Biochemist: The target is a bacterial cyclophilin-like domain-containing protein: MDIRVTLDGRAVEADVNDSPAARDLATLLPLTLELRDFDGTERIGYPPRELTTEGAPAPVAARVGDIAYYVPWGNLALFHRDGPSASADLLVLGHIDAAPDRLAGAGRITIEAAS

The starting binder is a nanobody: QVQLVESGGGLVQAGGSLRLSCAASGSISSNNRMGWYRQAPGKERELVAAIINDVTIKYADSVKGRFTISRDNAKNTVYLQMNSLKPEDTAVYYCNFEYLRILDGKYKIDSYWGKGTPVTVSS

Computed backbone of the complex, before any changes:
């Protein structure tokens, strides 16, 4: 599905995949999240509710630029370094095409539906 | 090692209030989740409320508007204010503390539990 993303008020190219969790995220748009560091590899924020885990595709490892959802704590994660190995607990939802330094420094993300 | 000490449980009439406290001791990391779970006899333990990284608060639907979770960072203590109590709230209430970290290239949650504090709500 088509989305518009800004990091700290500046637009970046991004997309979400067609997974059930990504479509569930789309029902929450527009969404603005404050981001915090995790492990020096992720910027994380917490949506207002949990996303569905039904029908999730086979797990894949998260890579630089990926937007993912960590099921046990219910957070979105923006990876500015390659993430942990593939796990059913981490659902890759999409990708942000921005330089790793831009991702690592992001304090706020806004996600909107494209018109 | 993290040790958790709950207090504040007891017997209360329906419509009443209780305030639970849970003090955490030991080494505390900044990436943590503190919360309250409850377990009624014959039922599975269920989440009541949690506060994640001091910013995000979650409640079970059954307690929204009646229960309030809060945290005192200086004391490493989490509180649960329980108002408008119902007999259905009768359970043992457990404090929970979790860390999220990366170990051997994988996410790992280290989880600690208190011994529980009984709450009985009479009709």
């Amino acid at each position: 599905m088509d989305i518009r993303v800004t990091l700290d008020g500046r637009a970046v190219e991004a997309d979400v995949n067609d997974s059930p969790a990504a479509r569930d995220l789309a029902t929450l748009l527009p969404l603005t999240l404050e981001l915090r560091d995790f492990d020096g590899t992720e910027r994380i924020g917490y949506p207002p509710r949990e996303l569905t885990t039904e029908g999730a595709p086979a797990p894949v490892a998260a890579r630089v630029g990926d937007i993912a959802y960590y099921v046990p704590w219910g957070n979105l994660a923006l990876f500015h370094r390659d993430g942990p190995s593939a796990s059913a607990d981490l659902l890759v939802l999409g990708h942000i095409d921005a330089a790793p330094d831009r991702l690592a420094g992001a304090g706020r993300i806004t996600i909107e539906a494209a018109s | 090692q993290v040790q958790l000490v709950e207090s504040g449980g007891g017997l209360v009439q329906a419509g009443g209030s209780l305030r639970l406290s849970c003090a955490a001791s030991g080494s505390i990391s900044s990436n943590n989740r503190m919360g309250w779970y409850r377990q009624a006899p014959g039922k599975e333990r269920e989440l009541v409320a949690a506060i994640i990284n001091d910013v995000t608060i979650k409640y079970a639907d059954s307690v929204k508007g009646r229960f309030t979770i809060s945290r005192d960072n200086a004391k490493n203590t989490v509180y649960l204010q329980m108002n408008s109590l119902k007999p259905e709230d009768t359970a043992v209430y457990y404090c929970n503390f979790e860390y999220l970290r990366i170990l051997d290239g994988k996410y790992k949650i280290d989880s600690y539990w208190g011994k529980g504090t009984p709450v009985t709500v009479s009709s």

Where do they meet?

Structural biologist: The site centres on the target's aromatic Phe38, Tyr46, Tyr70 and Trp73. The binder's CDR1 touches Phe38 and Trp73, CDR2 covers Tyr46 and reaches Glu50, and CDR3 stretches from Trp73 across Phe38, Tyr70 and Glu42 to Ser85. Numbering is sequential along each chain, without an antibody scheme. All structures and binding effects here are computed, not measured.

Biochemist: Does the design with I52Y and T56R gain or lose affinity?

Structural biologist: It gains predicted affinity and becomes the parent, the design that further swaps build on. In CDR2, Tyr52 keeps isoleucine's contacts with target Tyr46 and Trp73, and Arg56 lies against Tyr46 as threonine does. Binder Asn53 and Val55 now also pack against Tyr46, so the loop may enclose that ring more snugly.

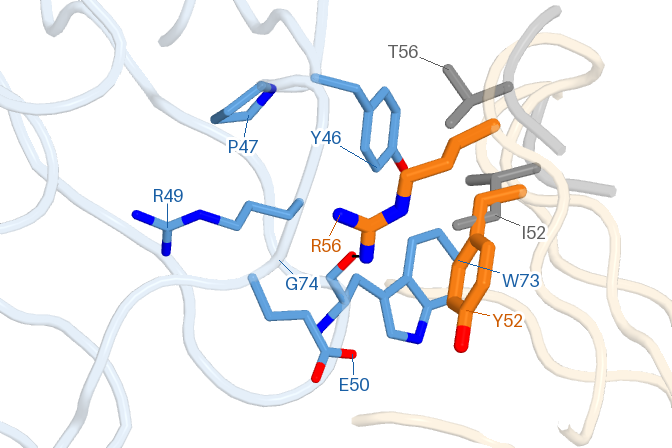
I52Y and T56R near target Tyr46 and Trp73, with old side chains gray, new ones orange and target residues blue. Throughout, dashed lines are the polar contacts of just the one model drawn; the text counts only contacts that most of the models share.

Biochemist: Do N31R and Y52W disrupt association with the target?

Structural biologist: Yes, predicted association is severely disrupted. In CDR1, Arg31 keeps asparagine's contact with target Phe38 and adds Ile44, Trp73, a salt bridge to Glu42 and a hydrogen bond to Asn75. Trp52 touches the same rings as tyrosine. However, binder Asn53 loses its hold on target Arg36 and Tyr46, suggesting that the added bulk displaces a useful neighbour.

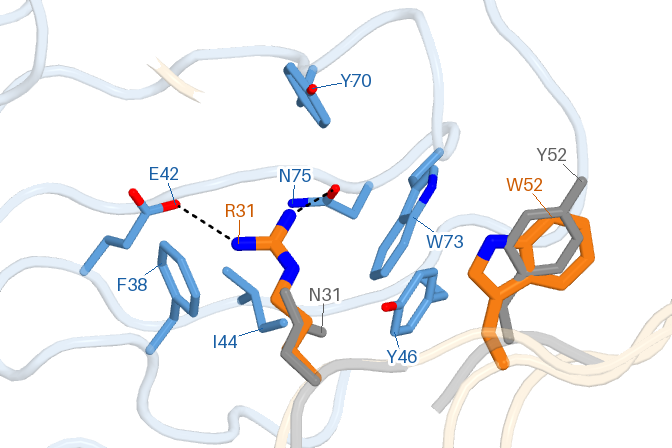
N31R and Y52W amid target Phe38, Glu42, Tyr46 and Trp73.

Biochemist: Do S30D and K58D give the target a stronger partner than the parent?

Structural biologist: No, an equivalent one by prediction, so the parent stays. Binder Ser30 only grazes target Arg36, and Asp30 makes no lasting contact. Asp58 replaces lysine's salt bridge to target Glu50 with two neighbouring negative charges. That looks unfavourable, and the contacts don't explain why it is tolerated.

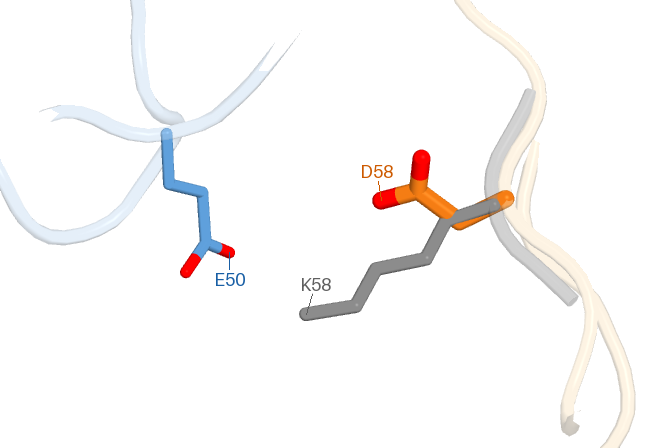
K58D beside target Glu50.

Biochemist: Do N31Y and V55W make the binder less effective?

Structural biologist: Yes, it is predicted to bind far less effectively. The parent's Asn31 rests on target Phe38, and its Val55 on Tyr46. Two large rings may crowd those spots, but this design cannot be placed reliably on the target, so its contacts are unknown.

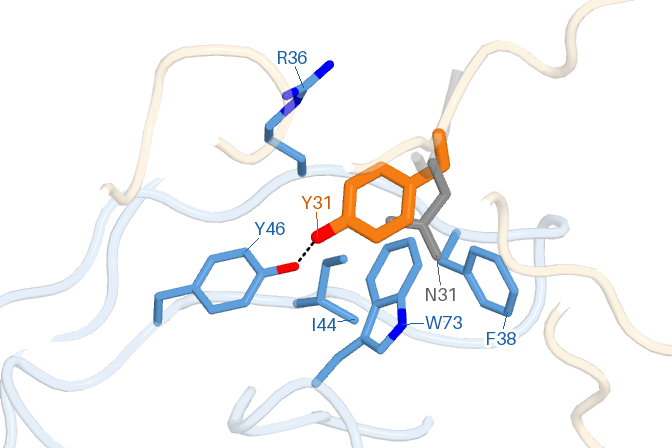
N31Y near target Arg36, Phe38 and Tyr46.

Biochemist: Tell me whether Y52H with Y107F gains or loses affinity.

Structural biologist: It loses a great deal of predicted affinity, and no dependable bound arrangement emerges. The parent's Tyr107, in CDR3, nestles among target Phe38, Tyr70, Pro84 and Leu90 and hydrogen-bonds to Glu42. Phenylalanine lacks the hydroxyl for that bond, while His52 offers target Tyr46 and Trp73 a smaller, more polar ring. Either could contribute.

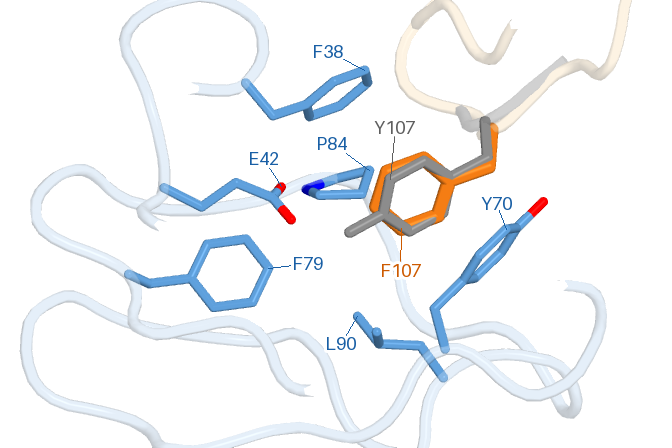
Y107F among target Phe38, Glu42, Tyr70 and Pro84.

Biochemist: Is association disrupted by L100F and I102Q?

Structural biologist: Yes, badly, in the prediction. In the parent's CDR3, Leu100 sits against target Phe38, Tyr70 and Trp73, and Ile102 against Phe38, Asp39 and Pro84. The new geometry is uncertain, but phenylalanine may be too bulky, and glutamine too polar, for this largely hydrophobic surface.

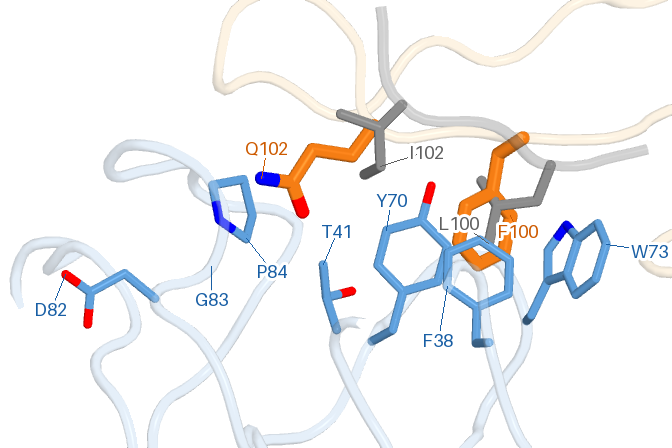
L100F and I102Q near target Phe38, Tyr70, Trp73 and Pro84.

Biochemist: Do R56F and K58Q make a stronger partner?

Structural biologist: No, a weaker one is predicted. Binder Phe56 still leans on target Tyr46, as arginine does, but Gln58 gives up the salt bridge to Glu50. Removing two positive charges near that acid may matter, although the earlier K58D design suggests that the bridge is not essential.

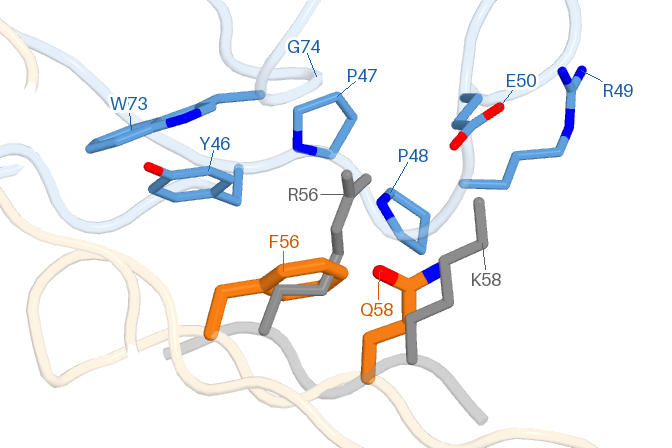
R56F and K58Q near target Tyr46 and Glu50.

Biochemist: Do Y52W and Y107W render the binder less effective?

Structural biologist: Yes, modelled binding is much poorer, with no trustworthy placement. Tryptophan enlarges both binder tyrosines, one facing target Tyr46 and Trp73, the other bonded to Glu42. I infer that ring size or the hydroxyl matters at one site or both.

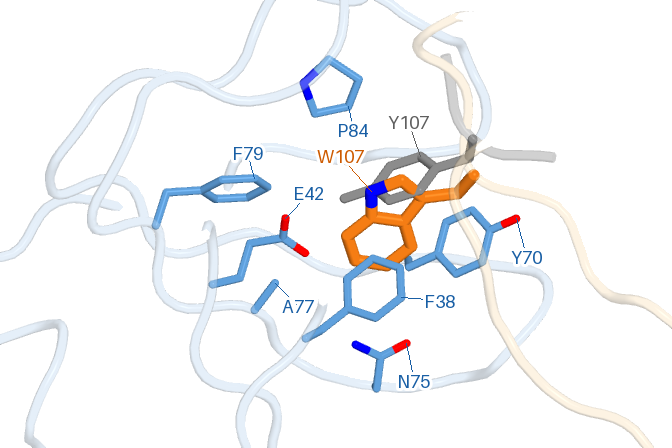
Y107W among target Phe38, Glu42, Tyr70 and Phe79.

Biochemist: Does affinity rise or fall with G105I and I109L?

Structural biologist: Predicted affinity falls steeply. In CDR3, Ile105 keeps glycine's backbone hydrogen bonds to target Ser85, and Leu109 settles on target Trp73, which isoleucine only brushes. These contacts don't account for the loss. Possibly the loop needs a backbone shape that glycine adopts more easily.

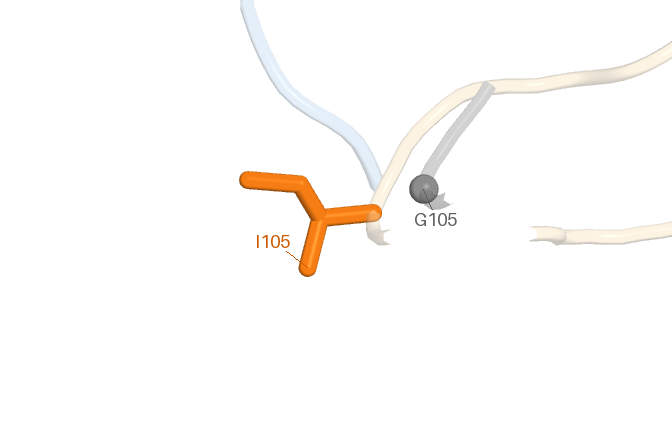
G105I, with no target residue close enough to be drawn.

Biochemist: Do Y99W and L100N disrupt association?

Structural biologist: Yes, predicted association weakens. Binder residue 99 only skims target Trp73 with either ring, and Asn100 meets the same Phe38, Tyr70 and Trp73 as leucine. A plausible cost is burying a polar amide among aromatic rings, where it sheds water without good replacement hydrogen bonds.

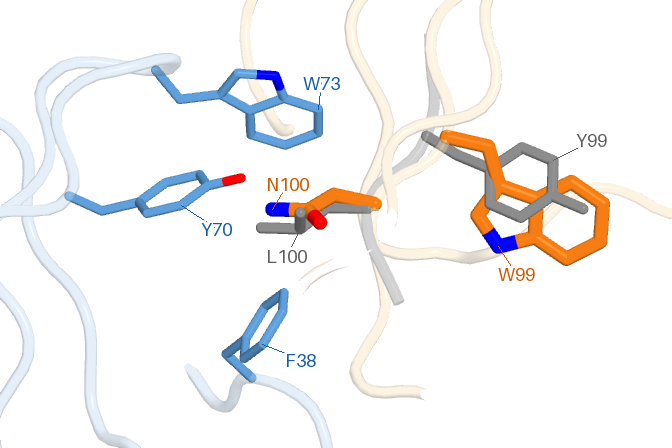
Y99W and L100N near target Phe38, Tyr70 and Trp73.

Biochemist: Would N31S with Y107F give the target a stronger partner?

Structural biologist: No, a far weaker one by prediction, and its position on the target is unresolved. Binder Ser31 offers target Phe38 less surface than asparagine, and Phe107 cannot make tyrosine's bond to Glu42. Both designs carrying Y107F fare badly, which implicates the hydroxyl without isolating it.

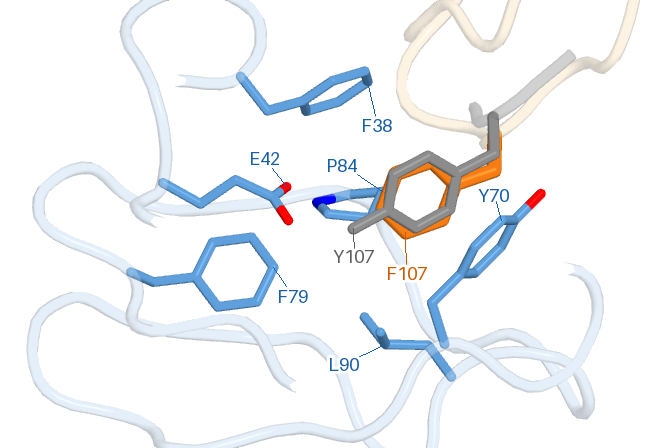
Y107F beside target Glu42, Tyr70, Phe79 and Leu90.

Biochemist: Do N31D and R33K leave the binder less effective?

Structural biologist: No, it is predicted to bind more effectively, and this becomes the parent. In CDR1, Asp31 retains the contact with target Phe38 and adds a salt bridge to Arg36, while Lys33 lies on Trp73 as arginine does. Aspartate supplies a complementary charge in nearly asparagine's shape, a likely benefit, though lysine may contribute too.

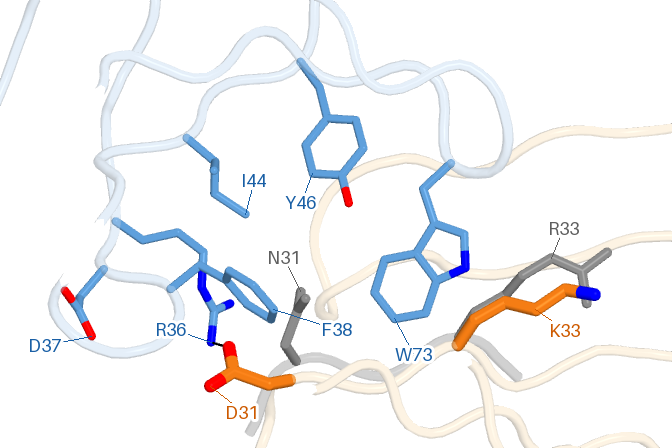
N31D and R33K near target Arg36, Phe38 and Trp73.

Biochemist: Does the S30Y and Y99E design gain or lose affinity?

Structural biologist: It gains predicted affinity and takes over as parent. Binder Tyr30 packs against target Arg36, which serine scarcely reaches, and an aromatic face suits arginine's flat, charged end. Binder Glu99 merely grazes target Trp73, where tyrosine has no persistent contact. The new packing is the more visible explanation, but the swaps come together.

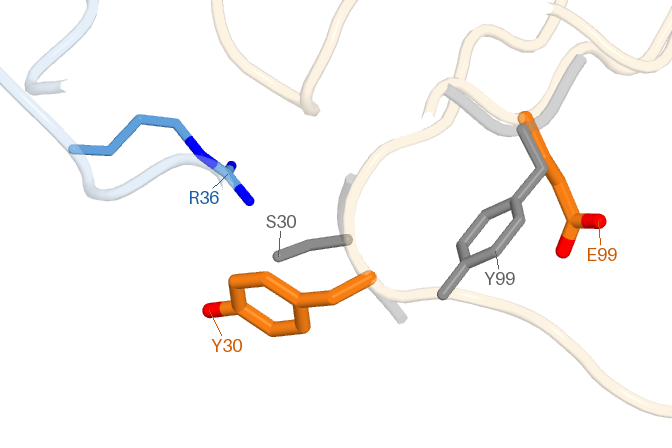
S30Y and Y99E with target Arg36.

Biochemist: Do N53V and I102R disrupt association?

Structural biologist: Yes, the predicted disruption is large. Binder Arg102 trades contact with target Pro84 for salt bridges to Asp39 and Glu42 and a hydrogen bond to Thr41. But Val53 hardly reaches target Tyr46, whereas Asn53 hydrogen-bonds to Tyr46 and Arg36 and touches Trp73. Bonds from binder Glu98 to target Trp73, and Gly105 to Ser85, also disappear. The new charge pairs apparently cannot repay those losses.

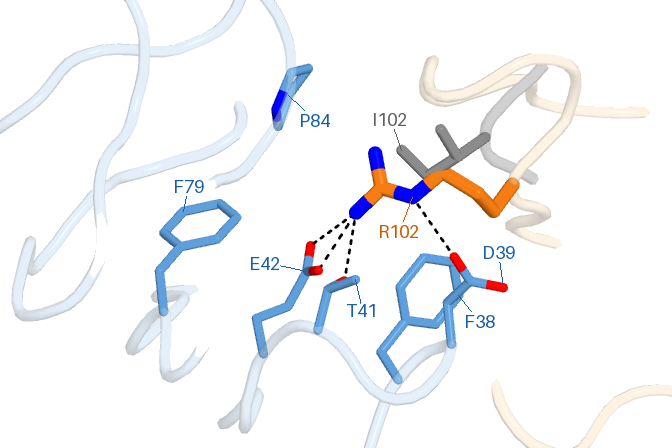
I102R near target Asp39, Thr41 and Glu42.

Biochemist: Is the design with D31E and K58T a stronger partner than the parent?

Structural biologist: No, it is expected to be much weaker. Binder Glu31 keeps the bridge to target Arg36 and extends to Ile44, Tyr46 and Trp73, while binder Asn53 loses contact with Trp73. Thr58 lets go of target Glu50. The longer acid may intrude on Asn53, and the lost lysine may add to the cost.

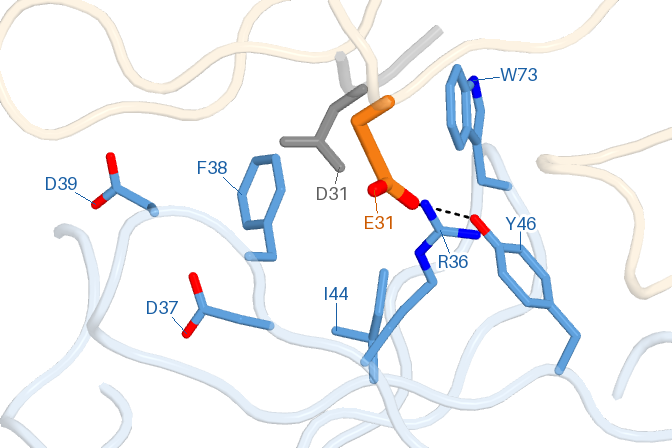
D31E among target Arg36, Ile44, Tyr46 and Trp73.

Biochemist: Do Y30S and N53S make binding less effective?

Structural biologist: Yes, far less effective in the prediction. Returning to Ser30 removes the binder's ring from target Arg36. Ser53 preserves the hydrogen bonds to target Arg36 and Tyr46 but loses asparagine's packing against Arg36 and Trp73. Hydrogen bonds alone seem insufficient here.

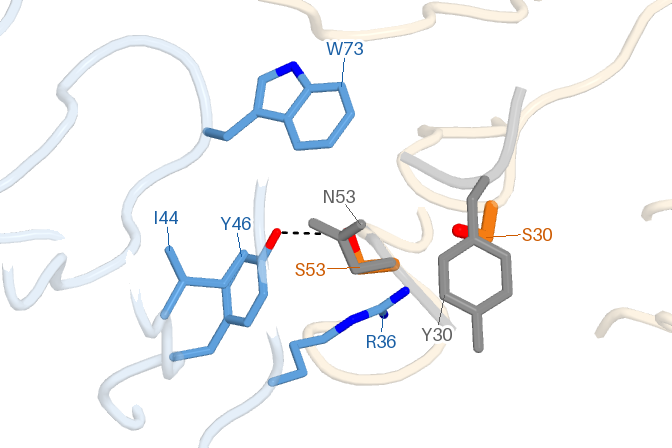
Y30S and N53S near target Arg36, Tyr46 and Trp73.

Biochemist: Tell me whether L100I with Y107S gains or loses affinity.

Structural biologist: It loses predicted affinity heavily, leaving no reliable complex to inspect. Serine at binder position 107 probably vacates the space tyrosine fills between target Phe38, Tyr70 and Pro84. Ile100 branches closer to the backbone than leucine and may fit the target's rings differently.

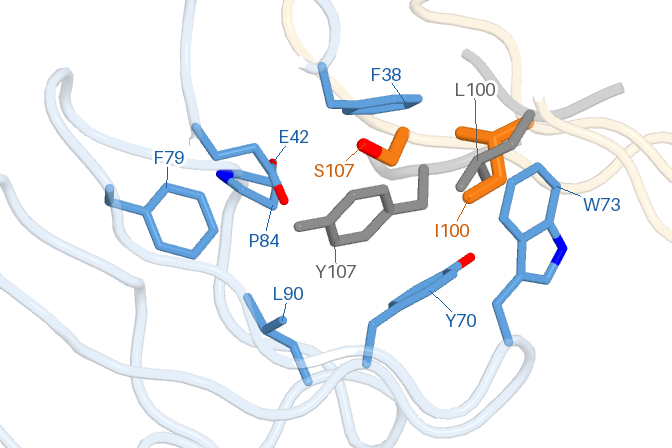
L100I and Y107S among target Phe38, Glu42, Tyr70 and Trp73.

Biochemist: Which design is best overall?

Structural biologist: The one carrying S30Y, N31D, R33K, I52Y, T56R and Y99E. It is predicted to bind far better than the start, with a confidently modelled interface: QVQLVESGGGLVQAGGSLRLSCAASGSISYDNKMGWYRQAPGKERELVAAIYNDVRIKYADSVKGRFTISRDNAKNTVYLQMNSLKPEDTAVYYCNFEELRILDGKYKIDSYWGKGTPVTVSS

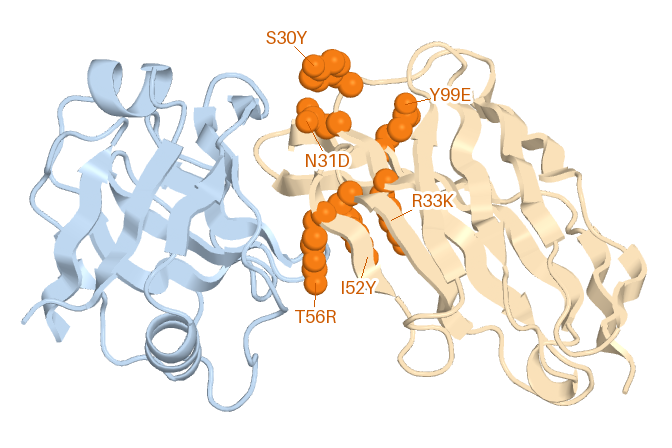
The final complex, with the target pale blue, the binder pale orange and side chains that differ from the start as orange spheres.

Biochemist: So what does this target want from a binder?

Structural biologist: The predictions favour keeping the CDR3 core: aliphatic Leu100 and Ile102 around target Phe38, Tyr107 with its hydroxyl at target Glu42, Glu98 bonded to target Trp73, and Gly105 against target Ser85. In CDR2 they favour Tyr52, Asn53, Val55 and Arg56 around target Tyr46, with Asn53 both packing and hydrogen-bonding. The case for the binder's Lys58 is mixed. In CDR1 they favour a ring at 30 and a short acid at 31 facing target Arg36, with Lys33 on Trp73.

They disfavour designs with longer side chains at binder position 31, tryptophan at 52, polar residues at 100 or 102, or replacements for Asn53, Gly105 or Tyr107. Because the swaps come in pairs, each single-position preference is an inference. Above all, the predictions favour adding contacts that leave the existing packing intact.